Student: The target is a putative pterin-4-alpha-carbinolamine dehydratase from Pontibacillus: MSTLSQTEIKQKHEDIPQWEVKDEVEIERVYTFAQYKDGLEFVQQIGTIADEKDHHPSIRLEYKEVIVALTSHDVGGLTNRDFDLAQRFDEVYENRK

The starting antibody Fv, numbered sequentially along each chain, is: VH: EVTLKESGPALVKPTQTLTLTCTFSGFSLSTSGVKVGWIRQPPGKALEWLANINYNDKNKYNPSLKNRLTISKDTSKNQVVLTMTNMDPVDTATYYCARVVFRYFDVWGQGTMVTVSS VL: DIQMTQSPSSLSASVGDRVTITCLASEDVDGRLAWYQQKPGKAPKLLIYAAFVLQSGVPSRFSGSGSGTDYTLTISSLQPEDFATYYCQQGYSYPLTFGGGTKVEIK

Predicted structure:
């Protein structure tokens, strides 16, 4: 598996428009919540998905935010796995409302 | 509170065109990621997805019914309209509209029964 | 098109029983799986989305599990209000498709 090209990243980014592409090697999104416990629950849910896919994000749980970052460390950049996982996380977040 | 309500004829003759209106409140079709969809259910049978419409009119249709279905919206009235041509007795069903978030139907209307017979 | 096969098509159970319903997809749906409850004369109600996430307001006795092609809805202790028909639905690819339903009846 190799890293995505800039063109491929632009195409994949259309499916996850609220994520930021950083330095062409990482994607990140800040998720916001009304209560700390809602963020904690979200972390547990996305962790379950990450284990299922055997691909794990960086997760930072803050008071009313969860910051999630994805990269494919084994290839040193972004792959389809990062974008697929980001979409799964967005589905969990947006259907919670 | 999010609500949706279907309206249209209860009886349609074969070959006629069915027009159903979904009137909704509590949300807008002006944002990405939120859609309205139509699903039908023949008496005693399973659910069948028909079509989705979103804010930019990149609509999706069940290919088994392609060329018979048209979905449109009137955002000023919070309405979605489904048109289905060439109705047949096998199209007899309860028709639902529902809010779609990503690809799941999270709030449904009460449904409207449409009977197709001579 | 992705076909969704539910089993059993019906079952009889008593209040307090543990109930398990299975949904088999003809292709991998990558966890994009929802469960709906439908009572006679009523619209379906979303219970679970993304295979395991409970919709707001759904009792914790409902749970979803599975991956790939095999998914399960479990009711840990059946209540009188849970007698209904249950449908699975895949959200992986268009056309969106539903299972044939599982009717849960009182014994």
């Amino acid at each position: 598996m190799s890293t995505l090209s800039q063109t491929e990243i632009k195409q994949k980014h259309e499916d996850i428009p609220q994520w930021e592409v950083k330095d062409e090697v990482e994607i990140e999104r800040v998720y916001t919540f009304a209560q700390y416990k809602d963020g904690l629950e979200f972390v547990q849910q996305i962790g379950t998905i990450a284990d299922e896919k055997d691909h794990h994000p960086s997760i930072r749980l803050e008071y009313k935010e969860v910051i999630v970052a994805l990269t494919s460390h084994d290839v040193g950049g972004l792959t389809n796995r990062d974008f697929d996982l980001a979409q799964r996380f967005d589905e969990v977040y947006e259907n919670r409302k | 509170e999010v609500t949706l309500k279907e309206s249209g004829p209860a009886l349609v003759k074969p070959t006629q065109t069915l027009t159903l209106t979904c009137t909704f409140s509590g949300f807008s079709l002006s944002t990405s990621g939120v859609k309205v969809g139509w699903i039908r259910q023949p008496p005693g049978k399973a659910l069948e997805w028909l079509a989705n419409i979103n804010y930019n009119d990149k609509n999706k249709y069940n290919p088994s019914l392609k060329n018979r279905l048209t979905i449109s919206k009137d955002t000023s009235k919070n309405q979605v309209v489904l048109t289905m041509t060439n109705m047949d007795p096998v199209d007899t069903a309860t028709y639902y509209c529902a809010r779609v978030v990503f690809r799941y139907f999270d709030v449904w209307g009460q449904g409207t029964m449409v009977t197709v017979s001579s | 098109d992705i076909q969704m096969t539910q089993s059993p098509s019906s079952l009889s159970a008593s209040v307090g029983d543990r109930v398990t319903i299975t949904c088999l997809a003809s292709e991998d749906v990558d966890g994009r799986l929802a469960w709906y409850q439908q009572k006679p004369g009523k619209a379906p109600k979303l219970l679970i989305y993304a295979a395991f996430v409970l919709q707001s307001g759904v009792p914790s006795r409902f749970s979803g599990s599975g991956s790939g092609t095999d998914y399960t809805l479990t009711i840990s202790s059946l209540q009188p209000e849970d007698f209904a028909t249950y449908y699975c639905q895949q959200g992986y690819s268009y056309p969106l498709t539903f299972g044939g339903g599982t009717k849960v009846e009182i014994k």

Tutor: All structures and binding outcomes here are computed predictions, not measurements.

Student: How does a candidate with VH V101N and VL R32D fare?

Tutor: Predicted affinity falls sharply. In the parent sequence, VH V101 rests against target E94 and N95, while VL R32 lies along target R88 and forms a salt bridge with E91. The candidate cannot be placed reliably. Aspartate may repel target E91, but the polar asparagine could share the blame.

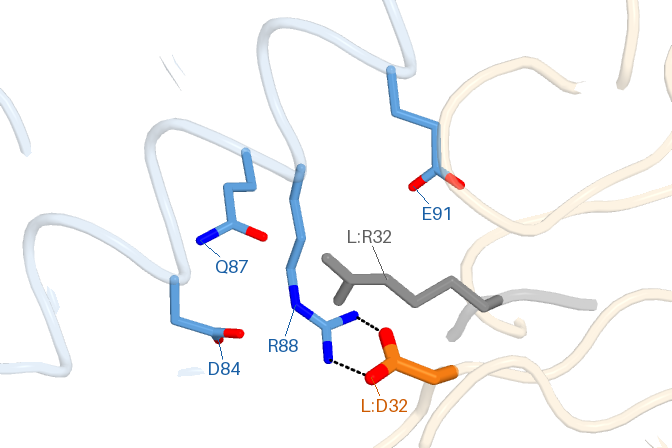
VL R32D beside target R88 and E91, with the old side chain gray, the new one orange and target residues blue. Only one of the repeated predictions is pictured each time, with dashes for its possible hydrogen bonds; a bond that most other predictions lack is treated as absent in the text.

Student: What about VH D106N?

Tutor: It is predicted to be beneficial and enters the parent sequence. This CDR-H3 aspartate has no lasting target contact, whereas asparagine grazes target N95 and K97. VH R99 gains a hydrogen bond to the target K97 backbone, and the VH V101 backbone gains one to target N95. Removing a negative charge may let the loop settle against the target's C-terminus.

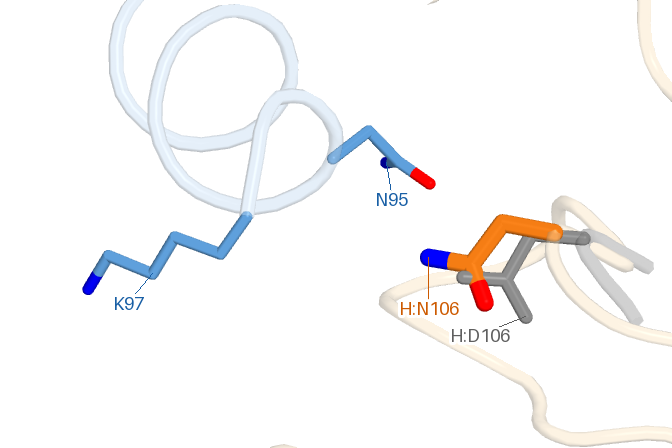
VH D106N near target N95 and K97.

Student: And VH F102Y, in the same loop?

Tutor: That is predicted to be neutral, so phenylalanine stays. Either ring lies against target D90, E91 and E94, and the hydroxyl appears to add nothing.

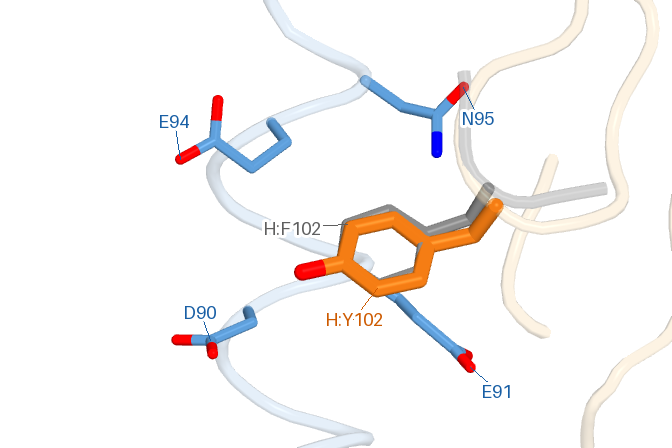
VH F102Y with target D90, E91 and E94.

Student: What does VL Y49H do?

Tutor: It makes a poorer predicted binder. This framework tyrosine contacts target V92 and N95 and hydrogen-bonds to the backbone of V92 and R96. Histidine keeps only the N95 contact, probably because it is shorter. Gains elsewhere, including a hydrogen bond from VL Q55 to the target N95 backbone, do not compensate.

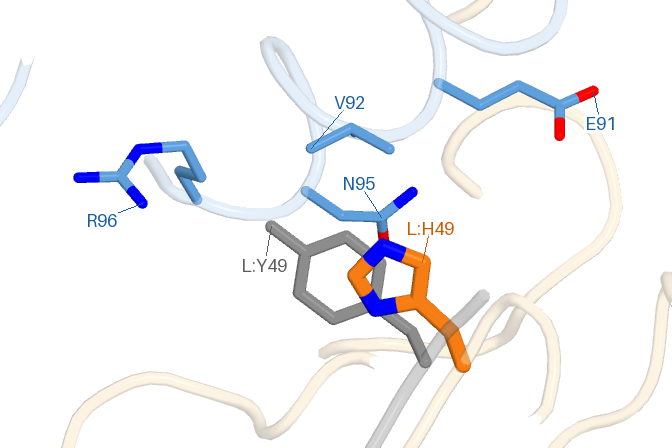
VL Y49H with target V92, N95 and R96.

Student: Suppose VH V101I comes with VL Y49F?

Tutor: Predicted affinity rises, and both are carried forward. Isoleucine keeps valine's contacts. Phenylalanine gives up tyrosine's hydrogen bonds but sits against target V92, N95 and R96. VH N106 and VL Q55 now bond to the target N95 backbone and VH F102 reaches target Q87, although VH R99 loses its bond. The fit around N95 may be snugger, but neither substitution can take sole credit.

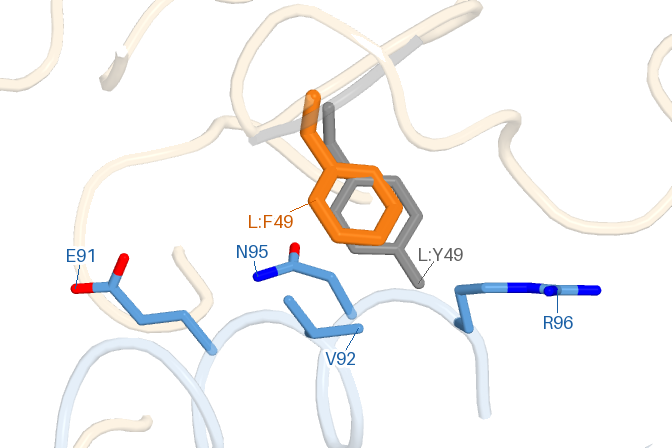
VL Y49F with target V92, N95 and R96.

Student: How about VL F52L with VL L54D, in CDR-L2?

Tutor: The pair is computed to be strongly unfavorable. VL F52 covers target Q45, T48 and I49, while leucine touches T48 and E52. VH I101 and N106 also lose hydrogen bonds to target N95. Neither residue at VL 54 makes sustained target contact, so any harm from the aspartate is presumably indirect.

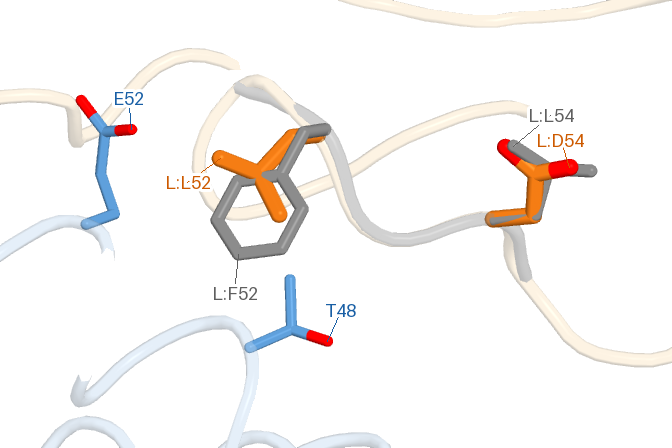
VL F52L and L54D near target T48 and E52, with the old binder overlaid on the new pose.

Student: What happens with VH S32T and VH F102N?

Tutor: Predicted affinity falls. In CDR-H1, threonine trades glancing contacts with target E14 and D15 for contact with P17. The VH F102 ring spans target Q87, D90, E91 and E94, but asparagine reaches only E91, and VL R32 loses a hydrogen bond to target Q87. The missing ring is a plausible cause, though not isolated here.

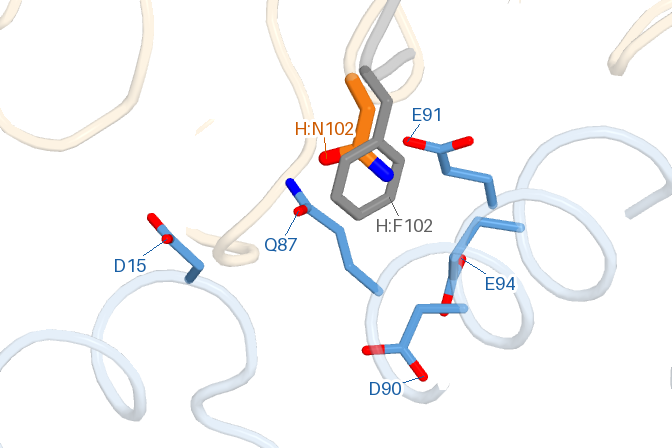
VH F102N with target Q87, D90, E91 and E94.

Student: And VH I101P together with VL V53D?

Tutor: They are predicted to be highly deleterious, and no trustworthy complex emerges. VH I101 hydrogen-bonds through its backbone to target N95, and proline lacks a backbone NH. VL V53 touches target Q45 and V92, where a charge may be unwelcome. Either substitution could be responsible.

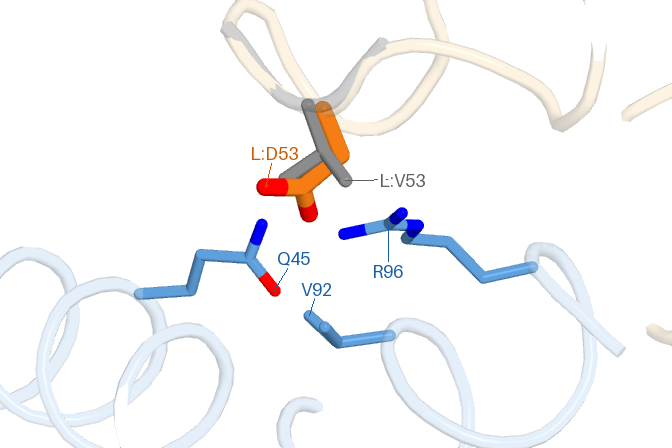
VL V53D near target Q45, V92 and R96, with the variant overlaid on the earlier design's pose.

Student: What about VH F105I with VL F49Y?

Tutor: This candidate is a better predicted binder and becomes the parent sequence. Tyrosine restores the hydrogen bonds to the backbone of target V92 and R96, while VH F102 and VL R32 let go of target Q87. Neither residue at VH 105 holds a target contact, so contacts cannot explain its role. The gain might come from the hydroxyl, from a shift in CDR-H3, or from both.

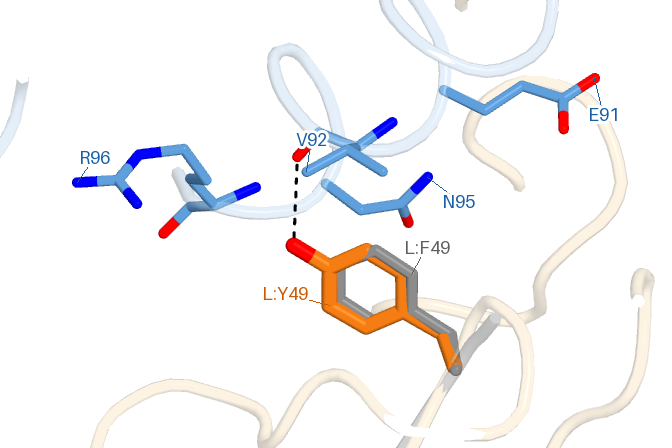
VL F49Y with target V92, N95 and R96.

Student: How does VH F102V compare?

Tutor: Predicted affinity falls steeply. Of the ring's partners, target D90, E91 and E94, valine retains only E91. Hydrophobicity alone seems insufficient without the breadth to lie across those side chains.

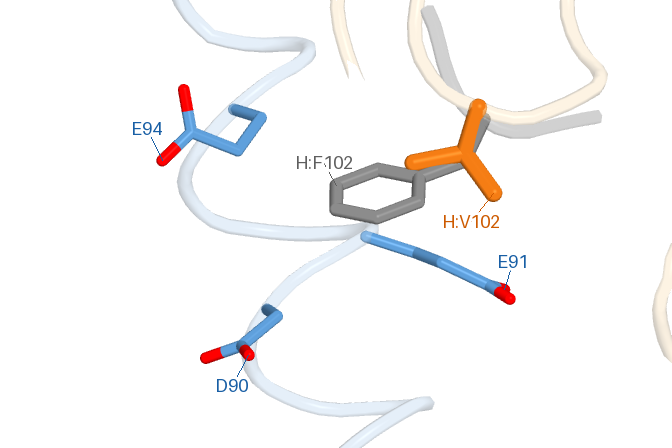
VH F102V with target D90, E91 and E94.

Student: And VH F102R?

Tutor: It is computed to be unfavorable. Arginine keeps the contact with target E91, forms salt bridges with D90 and E94, and hydrogen-bonds to the D15 backbone. Exposed salt bridges often repay little of the cost of shedding water, which may be why a ring suits this acidic patch better.

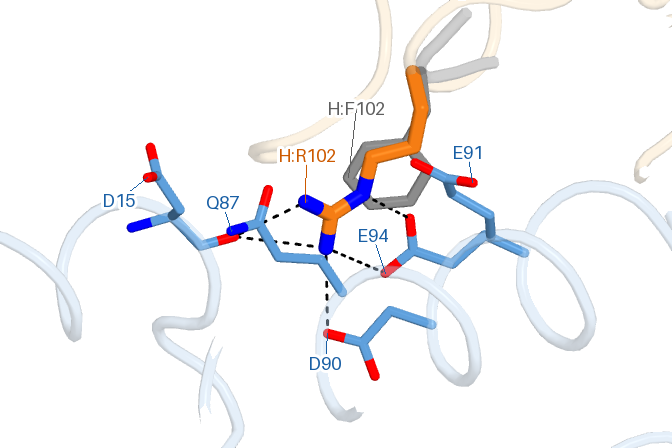
VH F102R with target D15, D90, E91 and E94.

Student: What comes of VL D30E with VL Y49T?

Tutor: The combination is predicted to be harmful. In CDR-L1, glutamate preserves aspartate's salt bridge to target K53 and its backbone hydrogen bond to target R88. Threonine keeps only target N95 among tyrosine's partners, and VL Q55 loses its bond to that residue. This points to VL 49 as the likelier cause.

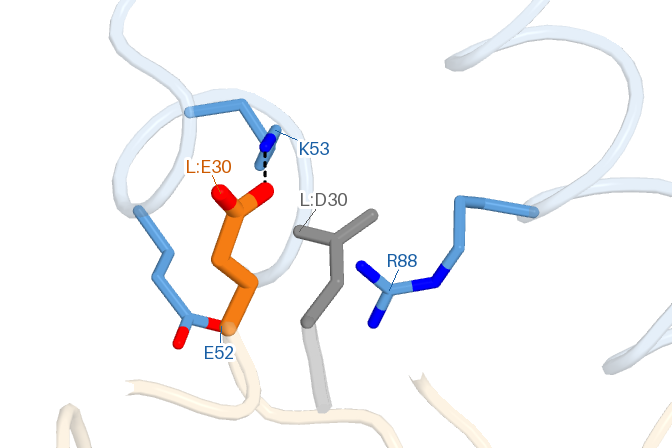
VL D30E with target E52, K53 and R88.

Student: What if VH I101F and VH N106F are combined?

Tutor: The result is a far poorer predicted binder, with no dependable placement. In the parent sequence both positions hydrogen-bond to target N95. Phenylalanine lacks asparagine's amide, and two bulky rings may crowd this spot.

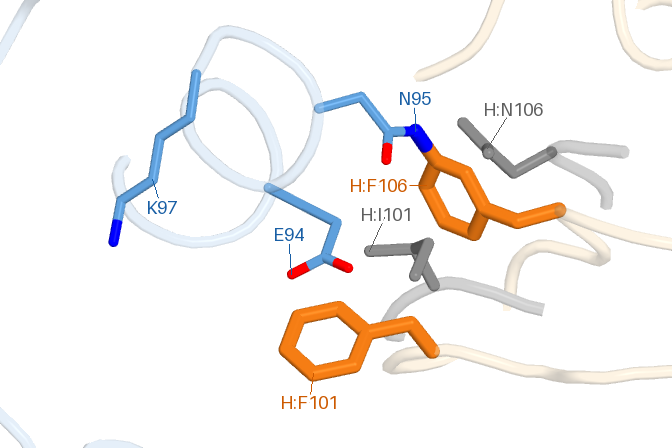
VH I101F and N106F with target E94, N95 and K97.

Student: And VL Y49D alone?

Tutor: It is predicted to be severely deleterious, leaving the complex too uncertain to read contacts from. Aspartate probably cannot cover target V92 and N95 as tyrosine does, and it has no hydroxyl to donate a hydrogen bond to the target backbone.

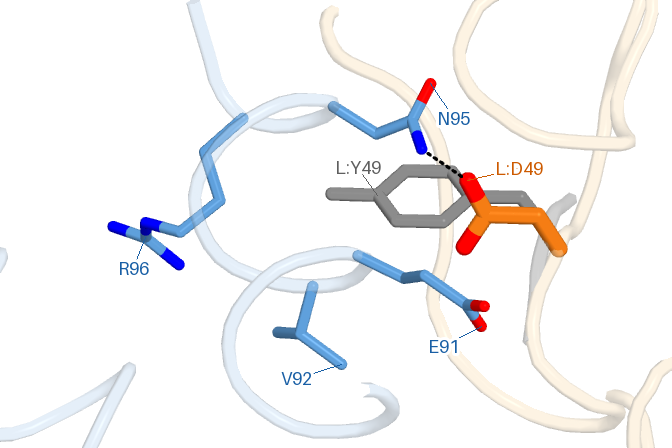
VL Y49D with target V92, N95 and R96.

Student: What is the effect of VL Q55H?

Tutor: It is predicted to be harmless, but brings no gain, so glutamine stays. Its hydrogen bond to the target N95 backbone gives way to faint contact with N95 and K97, suggesting that this bond is dispensable.

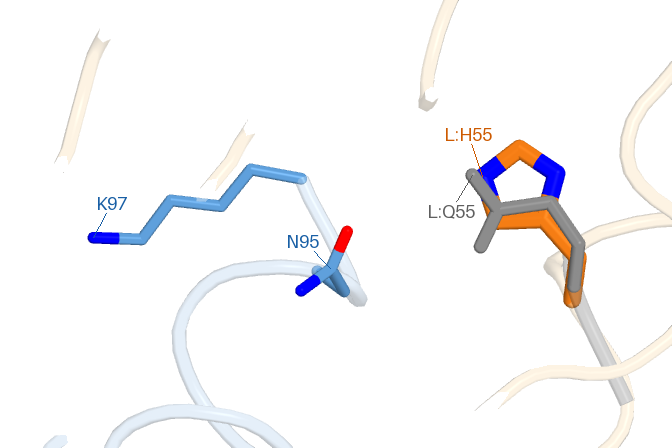
VL Q55H near target N95 and K97.

Student: How do VH I101S and VL V53A fare together?

Tutor: They are computed to be very unfavorable, and yield no convincing binding mode. VH I101 rests on target E94 and N95, and VL V53 on target Q45. Shrinking both presumably removes useful nonpolar surface, though their shares are unknown.

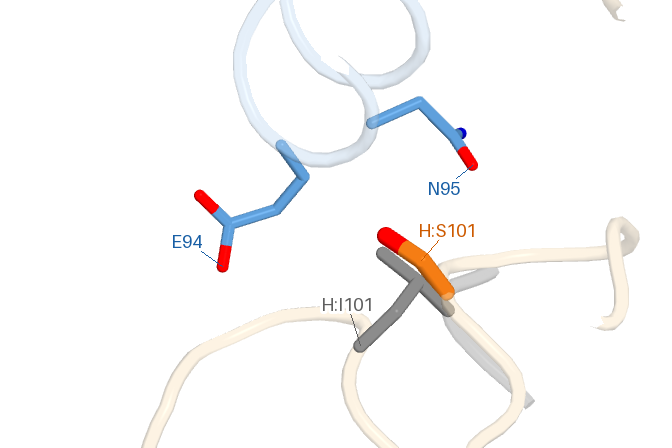
VH I101S with target E94 and N95.

Student: What about VH R103G with VL R32L?

Tutor: Predicted affinity falls a long way. Leucine still lies against target R88 and removes the like-charge pairing there, but loses the salt bridge to target E91. That loss may matter. VH 103 has no stable target contact before or after, although glycine could loosen CDR-H3.

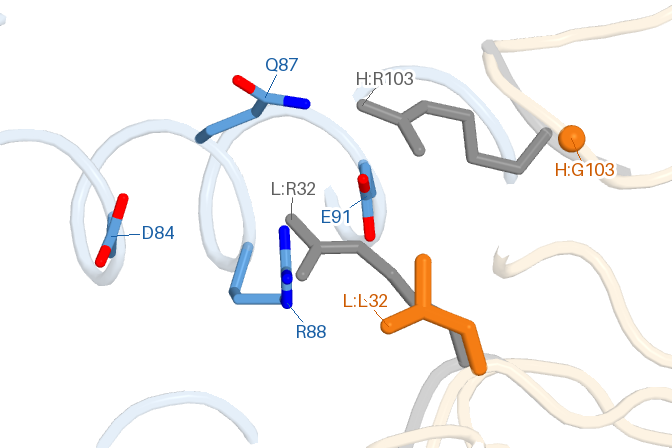
VL R32L and VH R103G with target R88 and E91.

Student: And VH R103H with VL Y49F?

Tutor: Together they are predicted to be neutral, so the parent sequence stands. Histidine just brushes target E91. Phenylalanine exchanges tyrosine's hydrogen bonds for contact with target R96, whose backbone gains a bond from VL S56. Unless the substitutions offset each other, the ring seems to matter more than its hydroxyl.

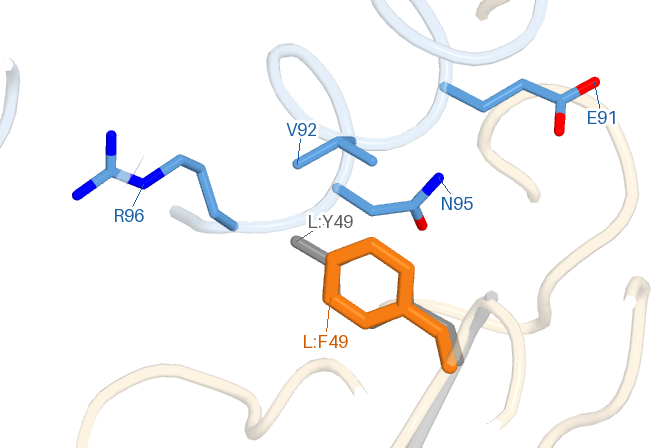
VL Y49F beside target V92, N95 and R96.

Student: Which candidate is best overall?

Tutor: The one carrying VH V101I, F105I and D106N, with VL back at its starting sequence. It is a far better predicted binder than the start, with a confidently modelled interface: VH: EVTLKESGPALVKPTQTLTLTCTFSGFSLSTSGVKVGWIRQPPGKALEWLANINYNDKNKYNPSLKNRLTISKDTSKNQVVLTMTNMDPVDTATYYCARVIFRYINVWGQGTMVTVSS VL: DIQMTQSPSSLSASVGDRVTITCLASEDVDGRLAWYQQKPGKAPKLLIYAAFVLQSGVPSRFSGSGSGTDYTLTISSLQPEDFATYYCQQGYSYPLTFGGGTKVEIK

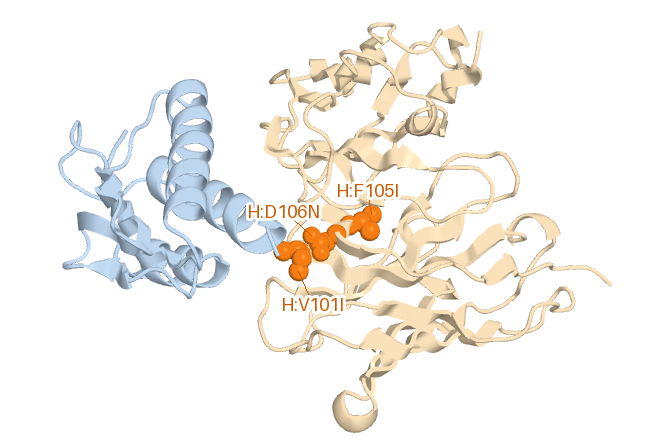
The final complex, with the target pale blue, the binder pale orange and side chains that differ from the start as orange spheres.

Student: So what does this target want from a binder?

Tutor: The predictions favor covering its C-terminal helix with rings and hydrogen-bonding around the helix's end. That means phenylalanine or tyrosine at VH 102, across target D90, E91 and E94, and either of those at VL 49, against target V92 and N95. They favor a branched aliphatic residue such as isoleucine at VH 101 and asparagine over aspartate at VH 106, both engaging target N95.

With less certainty, because the evidence comes from paired substitutions, they favor isoleucine at VH 105, VL R32 opposite target E91, and VL F52 and V53 on the helical surface around target Q45. An acidic residue at VL 30 maintains the salt bridge to target K53.

The predictions argue against small side chains at VH 102 or VL 49, and against trading the VH 102 ring for arginine merely because the patch is acidic. Polar residues, proline or phenylalanine at VH 101 also look risky, though each appears only alongside another substitution.